The target is the addiction module toxin RelE from Gammaproteobacteria. The site considered here is a mostly helical surface near its N-terminus, bordered by strand and loop residues, where aromatic and aliphatic side chains lie among polar ones.

Target sequence: MNITYSENRHLRKFFHLHMQYQAVIYQDVRERLSYLIINRSDKIKTARQFRCGGLKIYEYKIVAAKDAVFRLAYTYFNDIINVIYISQTIIKHQFCKLLEKTDLVD

The binder is a 117-residue nanobody with this starting sequence: QWQLVESGGGLVQAGGSLRLSCTASGFEVRYFVTGWYRQTAGNEREWVAFIAMFDDTTYADSVKGRFTISRDNAKNTVYLQMNSLKPEDTAVYYCAAIIGPRNELSWGQGTPVTVSS

Predicted starting complex, target first:
Amino acid sequence: MNITYSENRHLRKFFHLHMQYQAVIYQDVRERLSYLIINRSDKIKTARQFRCGGLKIYEYKIVAAKDAVFRLAYTYFNDIINVIYISQTIIKHQFCKLLEKTDLVD
Amino acid sequence: QWQLVESGGGLVQAGGSLRLSCTASGFEVRYFVTGWYRQTAGNEREWVAFIAMFDDTTYADSVKGRFTISRDNAKNTVYLQMNSLKPEDTAVYYCAAIIGPRNELSWGQGTPVTVSS
């Protein structure tokens, strides 16, 4: 499973403001999300009908610490997880509204 | 096991330059915030610079414009280029990486830098 992070202004801003969580987020995508995609595809959730570059956008929640919970948007194709967006907004409806307003959604 | 090994410290004249290196093992510097602190005798360690995701760099005000942090992902190494050195830059320089959500740090052994007048 290969992991990439899209270099866009939203992710750059997120990691700039939350650099203390960079390690935990990377490890969670590498280990837990990869496990879910391979072994628990029934737990994989789409971000409504949104697409980025023609690929479905998926989302999941990361608990980085007791007081640090994030929701992450990614695409998945050809054994590549591409992380495109991360937000402190953990309620799915609100997260999808924020994501829709970005230039990441087709 | 997380491990950081510094090198490149030494004696240099004021106005001179020095490049410090920090080679990491147990993690990839591409994905972990890594940087430098420095310490003078009897004082707390002072943050100098960090390099984060997408080569996002930040510097302490005291070193901006004189120091440059960079990394080579293939060598798993972070560099600190120190230019226009002043006697006030004399310290033991420590490589550090943020390993957890509470700003937990992994430390190197330190490399001493002396800037003479």

Numbering is sequential along each chain and follows no antibody scheme. All structures and outcomes come from comparing computed models of the complex, and none is measured. Each step makes changes to the working design, the best binder sequence so far.

The first step combines E28M in CDR1 with M53T and F54E in CDR2, and the variant is predicted to associate less readily than the starting design. None of the original residues holds a steady contact, and the variant has no reliable pose, so contacts do not explain the loss.

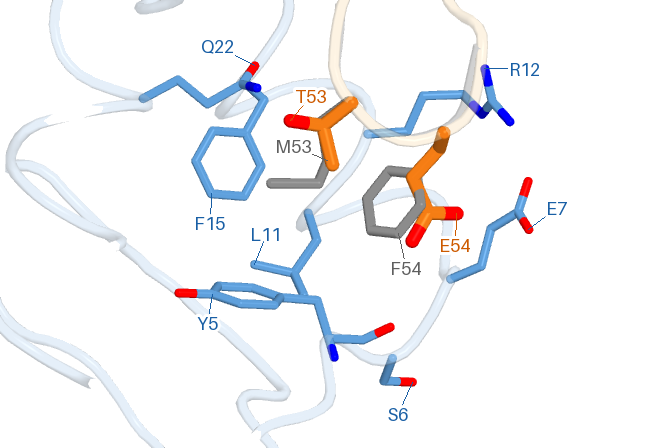
F54E and M53T overlaid on the earlier pose near target Tyr5, Leu11 and Arg12, with old side chains gray, new ones orange and target residues blue. The close-ups each come from a single predicted structure, whose polar contacts are dashed; the description keeps to bonds found in a majority of the models.

The predicted consequence of F32Y, V33S and M53D is weakened binding. These positions also lack stable contacts beforehand, and the variant cannot be placed with confidence, leaving the cause open. The starting sequence remains the working design.

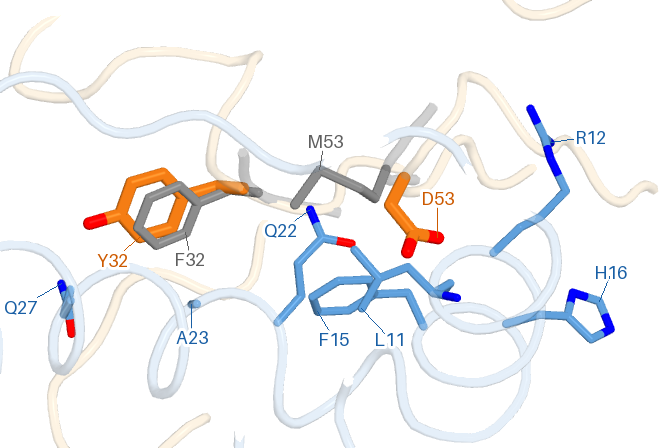
M53D and F32Y overlaid on the earlier pose near target Phe15, Gln22 and Gln27.

In models of the complex, the variant with F32Y, M53L and E104D binds far more favorably than the working design. The pose shifts, and binder Tyr32 rests against target Ala23 and Tyr26 while hydrogen bonding to Gln27. Binder Leu53 meets the rings of target Tyr5 and Phe15, and its backbone bonds to Gln22. Binder Tyr31 gains a hydrogen bond to the backbone of target Ile3, whereas Asp104 in CDR3 makes no lasting contact. Nonpolar packing supported by hydrogen bonds plausibly explains the gain, though no change is isolated. All three are carried forward.

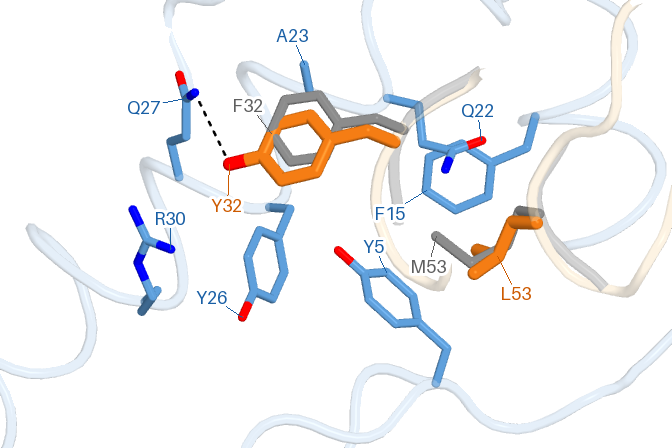
F32Y and M53L with target Tyr5, Phe15, Ala23, Tyr26 and Gln27.

In terms of predicted binding, V33L with A52V is a large setback. Binder Leu33 keeps target Met19 but loses Gln22, while binder Val52 reaches target Phe15 as well as Met19. The pose moves, and binder Tyr31 loses its bond to target Ile3, suggesting little room for extra bulk around target Met19.

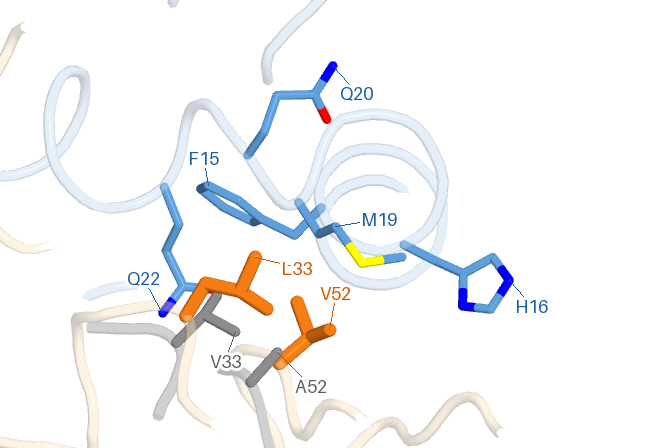
V33L and A52V with target Phe15, Met19 and Gln22.

Y32N with F54M appears strongly detrimental to modelled binding. In the working design, binder Phe54 lies against target Tyr5, Ser6, Glu7, Leu11 and Arg12, with its backbone bonded to Arg12. The variant has no dependable pose, perhaps because it gives up well-packed rings in both CDR1 and CDR2.

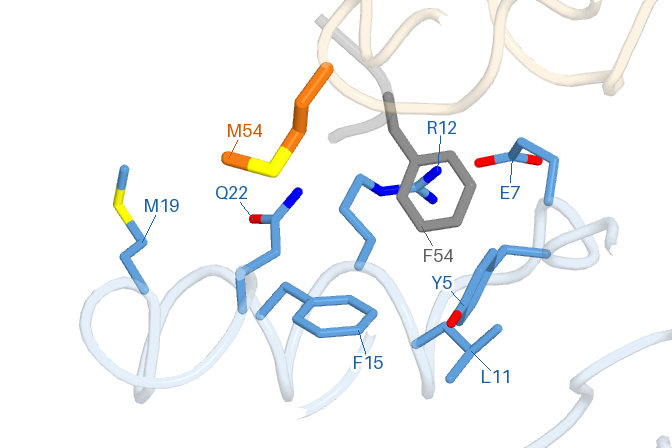
F54M with target Tyr5, Glu7, Leu11 and Arg12.

The variant carrying A52K and L53F is expected to associate far less readily than the working design. Binder Ala52 had fitted against target Met19, a nonpolar neighbor that may accommodate a long, charged lysine poorly. No clear pose emerges to confirm this.

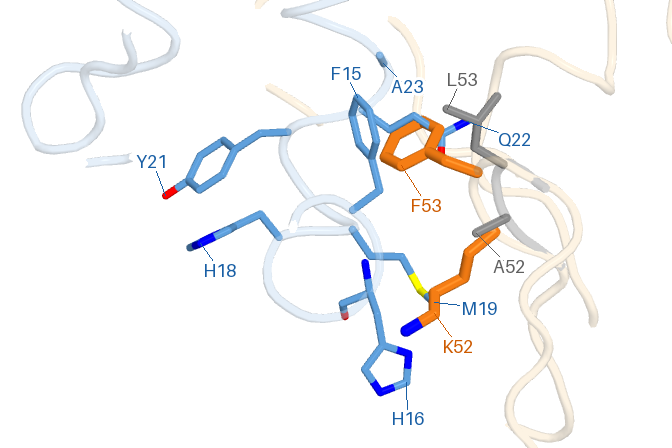
L53F and A52K overlaid on the earlier pose near target Phe15, Met19 and Gln22.

The computed consequence of V33A and F54W is greatly weakened binding. Binder Ala33 retains target Met19 but no longer reaches Gln22. Binder Trp54 adds target Phe15 but loses Ser6 and the backbone bond to Arg12. New contacts from binder Phe50 to target Met19 and binder Leu53 to target Gln22 evidently do not compensate.

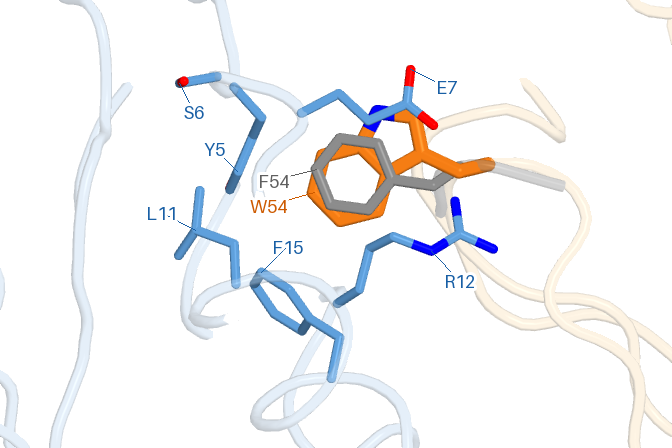
F54W with target Tyr5, Ser6, Arg12 and Phe15.

When modelled with the target, the R30F, Y31L and I98T variant binds far less favorably than the working design. Binder Arg30 and Ile98 had only grazed the surface, whereas binder Tyr31 had contacted target Tyr5 and Tyr26 and bonded to Ile3 and Gln22. Losing that tyrosine is a plausible cause, but the variant's placement is uncertain.

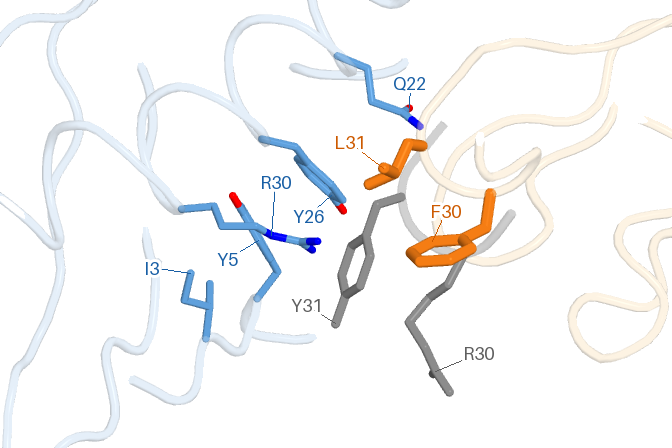
Y31L and R30F with target Ile3, Tyr5, Gln22 and Tyr26.

For predicted binding, D56I with L105Y is a large improvement over the working design. Asp56 in CDR2 had engaged only target His16, through packing and a hydrogen bond. Binder Ile56 trades that bond for contact with target Arg12, Phe15, His16 and Met19, a patch whose rings and carbon chains probably suit a nonpolar partner. Binder position 105 has no steady contact before or after, although an indirect contribution is possible. Both changes are kept.

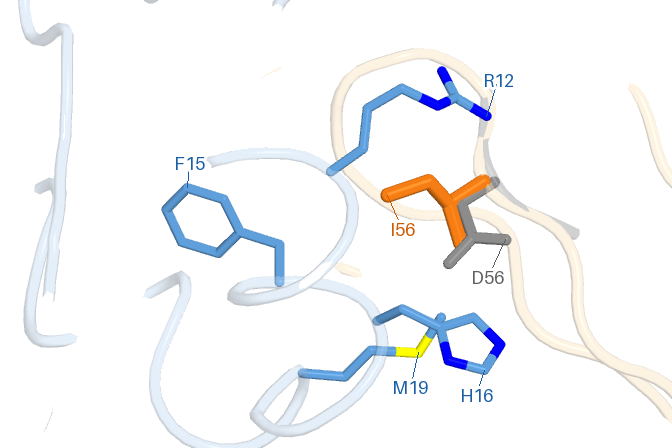
D56I with target Arg12, Phe15, His16 and Met19.

F50H with A52T appears highly detrimental to computed binding. Binder Phe50 had brushed target Met19, and binder Ala52 had sat against it. More polar side chains may suit this methionine poorly, although the variant offers no trustworthy pose to inspect.

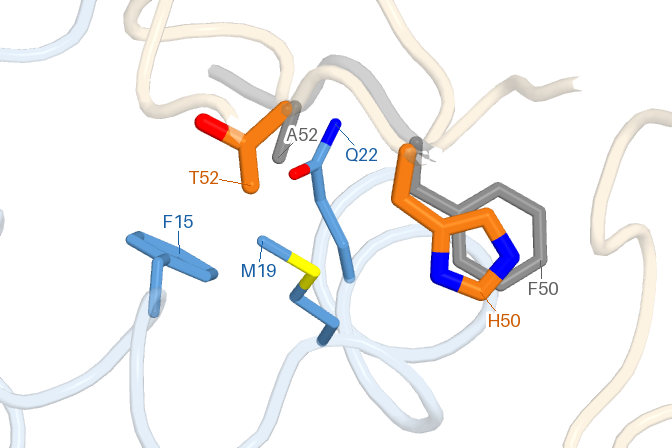
A52T and F50H overlaid on the earlier pose near target Phe15, Met19 and Gln22.

The Y32T, A52I and I98L variant is predicted to associate much less readily than the working design. It removes the binder ring that met target Ala23 and Tyr26, adds bulk beside target Met19, and reshapes the CDR3 side chain now resting on target Gln20. With no settled pose, these effects cannot be separated.

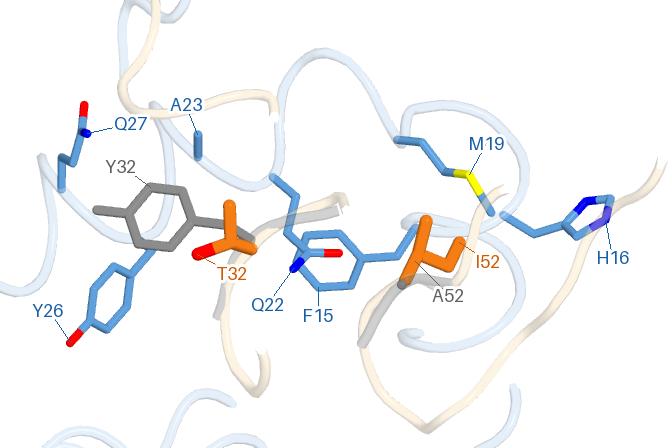
Y32T and A52I overlaid on the earlier pose near target Met19, Ala23, Tyr26 and Gln27.

The expected result of Y31P and F50I is sharply weakened binding. In the working design, binder Tyr31 contacts target Tyr26 and bonds through its backbone to Gln22. Proline lacks a backbone amide hydrogen and restricts loop shape, which could disrupt this arrangement, but the variant is not reliably placed.

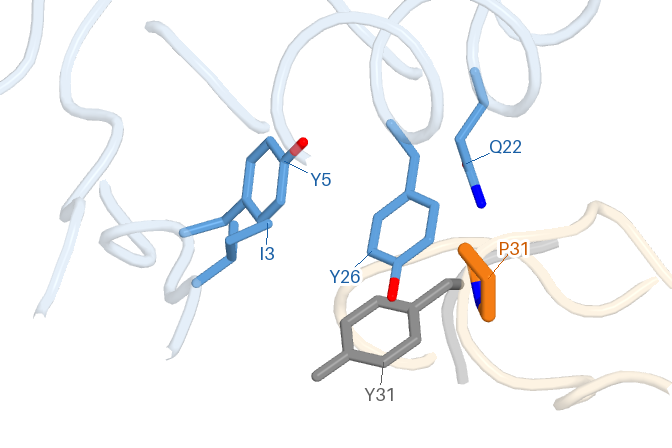
Y31P with target Ile3, Tyr5, Gln22 and Tyr26.

In the computed complex, the Y31Q and Y32M variant binds less favorably than the working design. Binder Gln31 preserves the contacts with target Gln22 and Tyr26. Binder Met32, however, only skims target Gln22 and Ala23, losing Tyr26 and the bond to Gln27. This points toward position 32, and a new backbone bond from binder Arg30 to target Gln22 does not offset the loss.

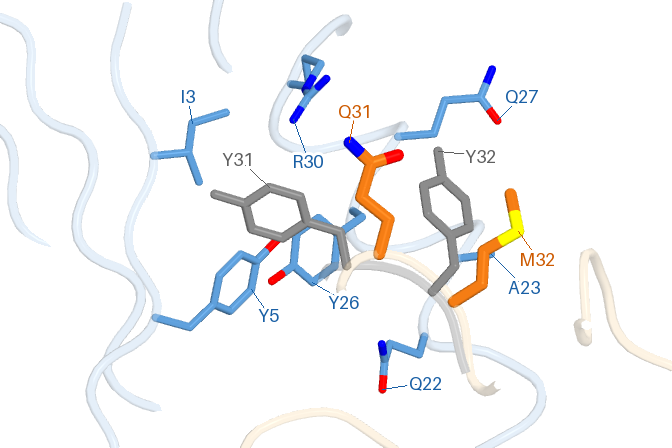
Y31Q and Y32M with target Gln22, Ala23, Tyr26 and Gln27.

In terms of modelled binding, restoring starting residues through Y32F, L53M and I56D is a move backward. Binder Phe32 keeps its packing but, lacking the hydroxyl, cannot bond to target Gln27. Binder Met53 holds the contacts of leucine and adds packing against target Gln22, while binder Asp56 again engages only target His16. The missing bond and the smaller nonpolar patch are the likelier costs.

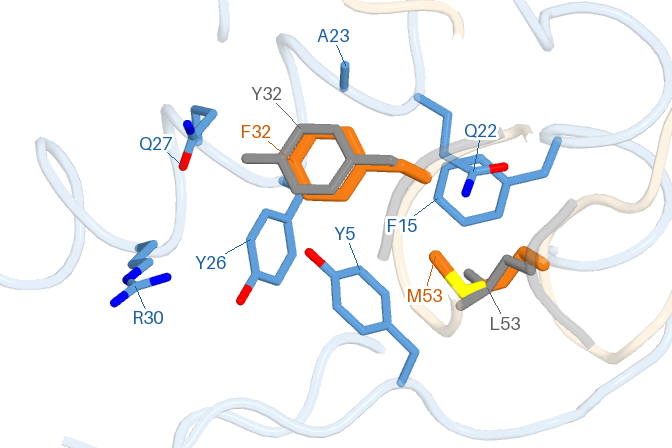
Y32F and L53M with target Tyr5, Phe15, Tyr26 and Gln27.

Y31I with F54K appears very harmful to predicted binding. The binder loses one ring beside target Tyr26 and exchanges another for a positive charge near target Leu11 and Arg12. Poorer packing and charge repulsion are possible explanations, though no credible pose is found.

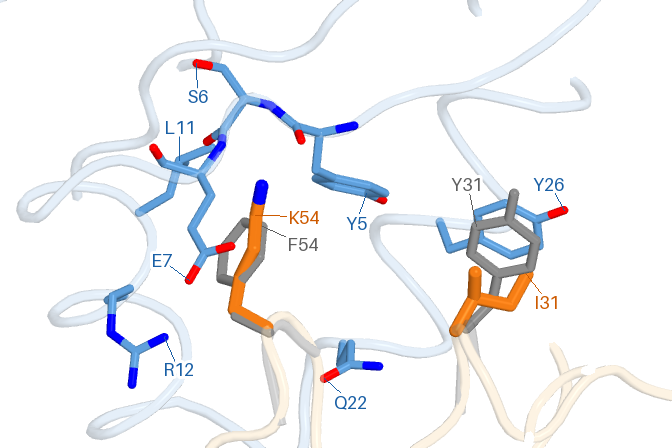
F54K and Y31I overlaid on the earlier pose near target Leu11, Arg12 and Tyr26.

With Y32N and V33L, the binder is computed to associate far less readily than the working design. Binder Asn32 makes only glancing contact with target Gln22 and Ala23, and binder Leu33 again loses target Gln22. Binder Ile56, Ile98 and Pro101 also part from target Met19, Gln20 and Tyr21, respectively. Binder Glu28, Arg30 and Asn103 gain hydrogen bonds, which seem a poor substitute for the lost packing.

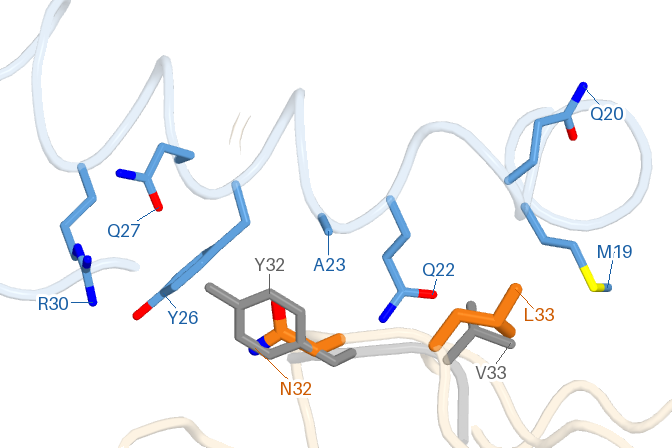
Y32N and V33L with target Met19, Gln22, Ala23 and Tyr26.

The predicted consequence of L53F and P101V is roughly preserved binding. Binder Phe53 retains the contacts of leucine and adds packing against target Gln22, while Val101 in CDR3 still meets target Tyr21. Binder Phe50 gains contact with target Met19 as binder Ile56 loses it, and binder Ile98 leaves target Gln20. This tolerance of L53F suggests that A52K was the main liability in their earlier pairing. The working design is unchanged.

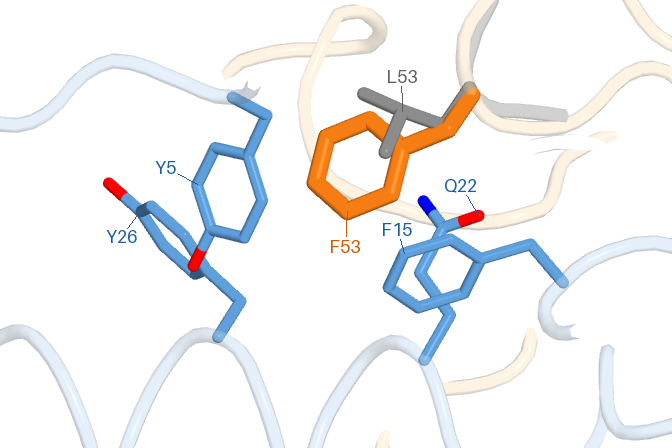
L53F with target Tyr5, Phe15, Gln22 and Tyr26.

Modelled against the target, the Y31F and L53W variant binds far less favorably than the working design. The binder loses a hydroxyl at position 31 and gains a bulky indole where Leu53 met target Tyr5 and Phe15. Tryptophan may exceed the available space, but the pose is too uncertain to tell.

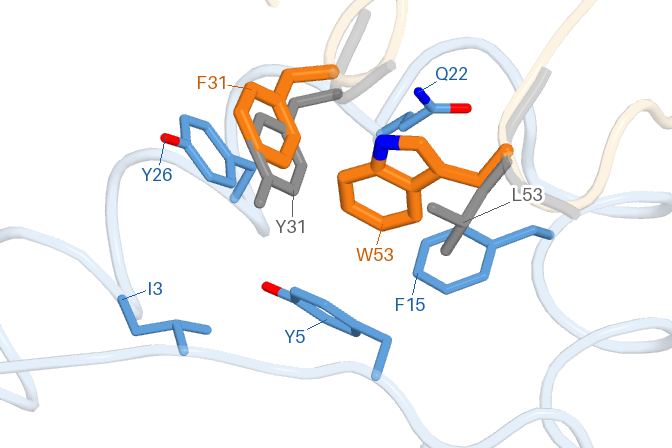
L53W and Y31F with target Tyr5, Phe15, Gln22 and Tyr26.

For computed binding, L53V with I56Q is a large decline from the working design. The shorter valine may fail to reach target Tyr5 and Phe15, and glutamine brings a polar group to the patch that binder Ile56 covered. Both remain inferences, since the variant adopts no convincing pose.

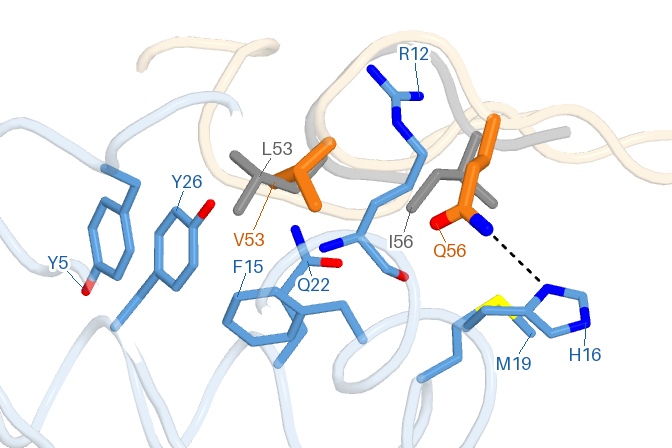
L53V and I56Q with target Tyr5, Phe15, His16 and Met19.

The best design overall carries F32Y, M53L, D56I, E104D and L105Y. It is predicted to bind far better than the starting design, and its interface is modelled with confidence.

Final sequence: QWQLVESGGGLVQAGGSLRLSCTASGFEVRYYVTGWYRQTAGNEREWVAFIALFDITTYADSVKGRFTISRDNAKNTVYLQMNSLKPEDTAVYYCAAIIGPRNDYSWGQGTPVTVSS

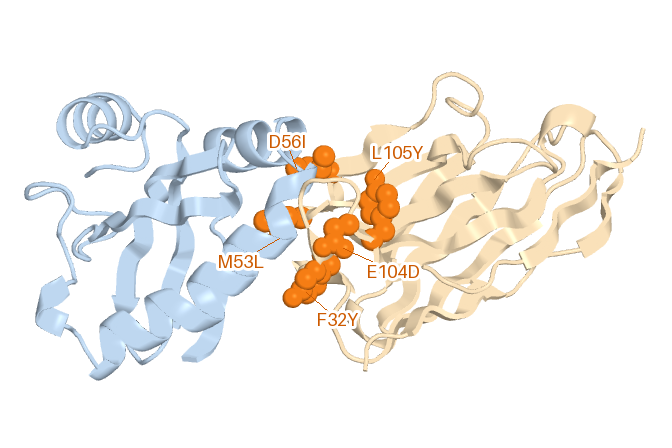
The whole final complex, with the target pale blue, the binder pale orange and side chains that differ from the start as orange spheres.

The predictions favor a binder whose CDR1 and CDR2 combine close nonpolar packing with well-placed hydrogen bonds. In CDR1, they favor Tyr31 against target Tyr26, Tyr32 with its ring on target Ala23 and Tyr26 and its hydroxyl available to Gln27, and Val33, which spans target Met19 and Gln22 where alanine and leucine do not. In CDR2, they favor a small Ala52 beside target Met19, leucine or possibly phenylalanine at 53 against target Tyr5 and Phe15, Phe54 beside target Leu11 and Arg12, and a nonpolar Ile56 across target Phe15, His16 and Met19. Backbone hydrogen bonds from binder positions 31 and 53 to target Gln22, and from 54 to target Arg12, accompany this packing. In CDR3, Ile98 and Pro101 add contacts with target Gln20 and Tyr21.

The predictions disfavor removing the binder's rings at 32 and 54, enlarging 52, resizing 33, placing valine or tryptophan at 53, and introducing polar or charged side chains at these CDR2 contacts. Because every step combines changes, each single-position preference remains an inference.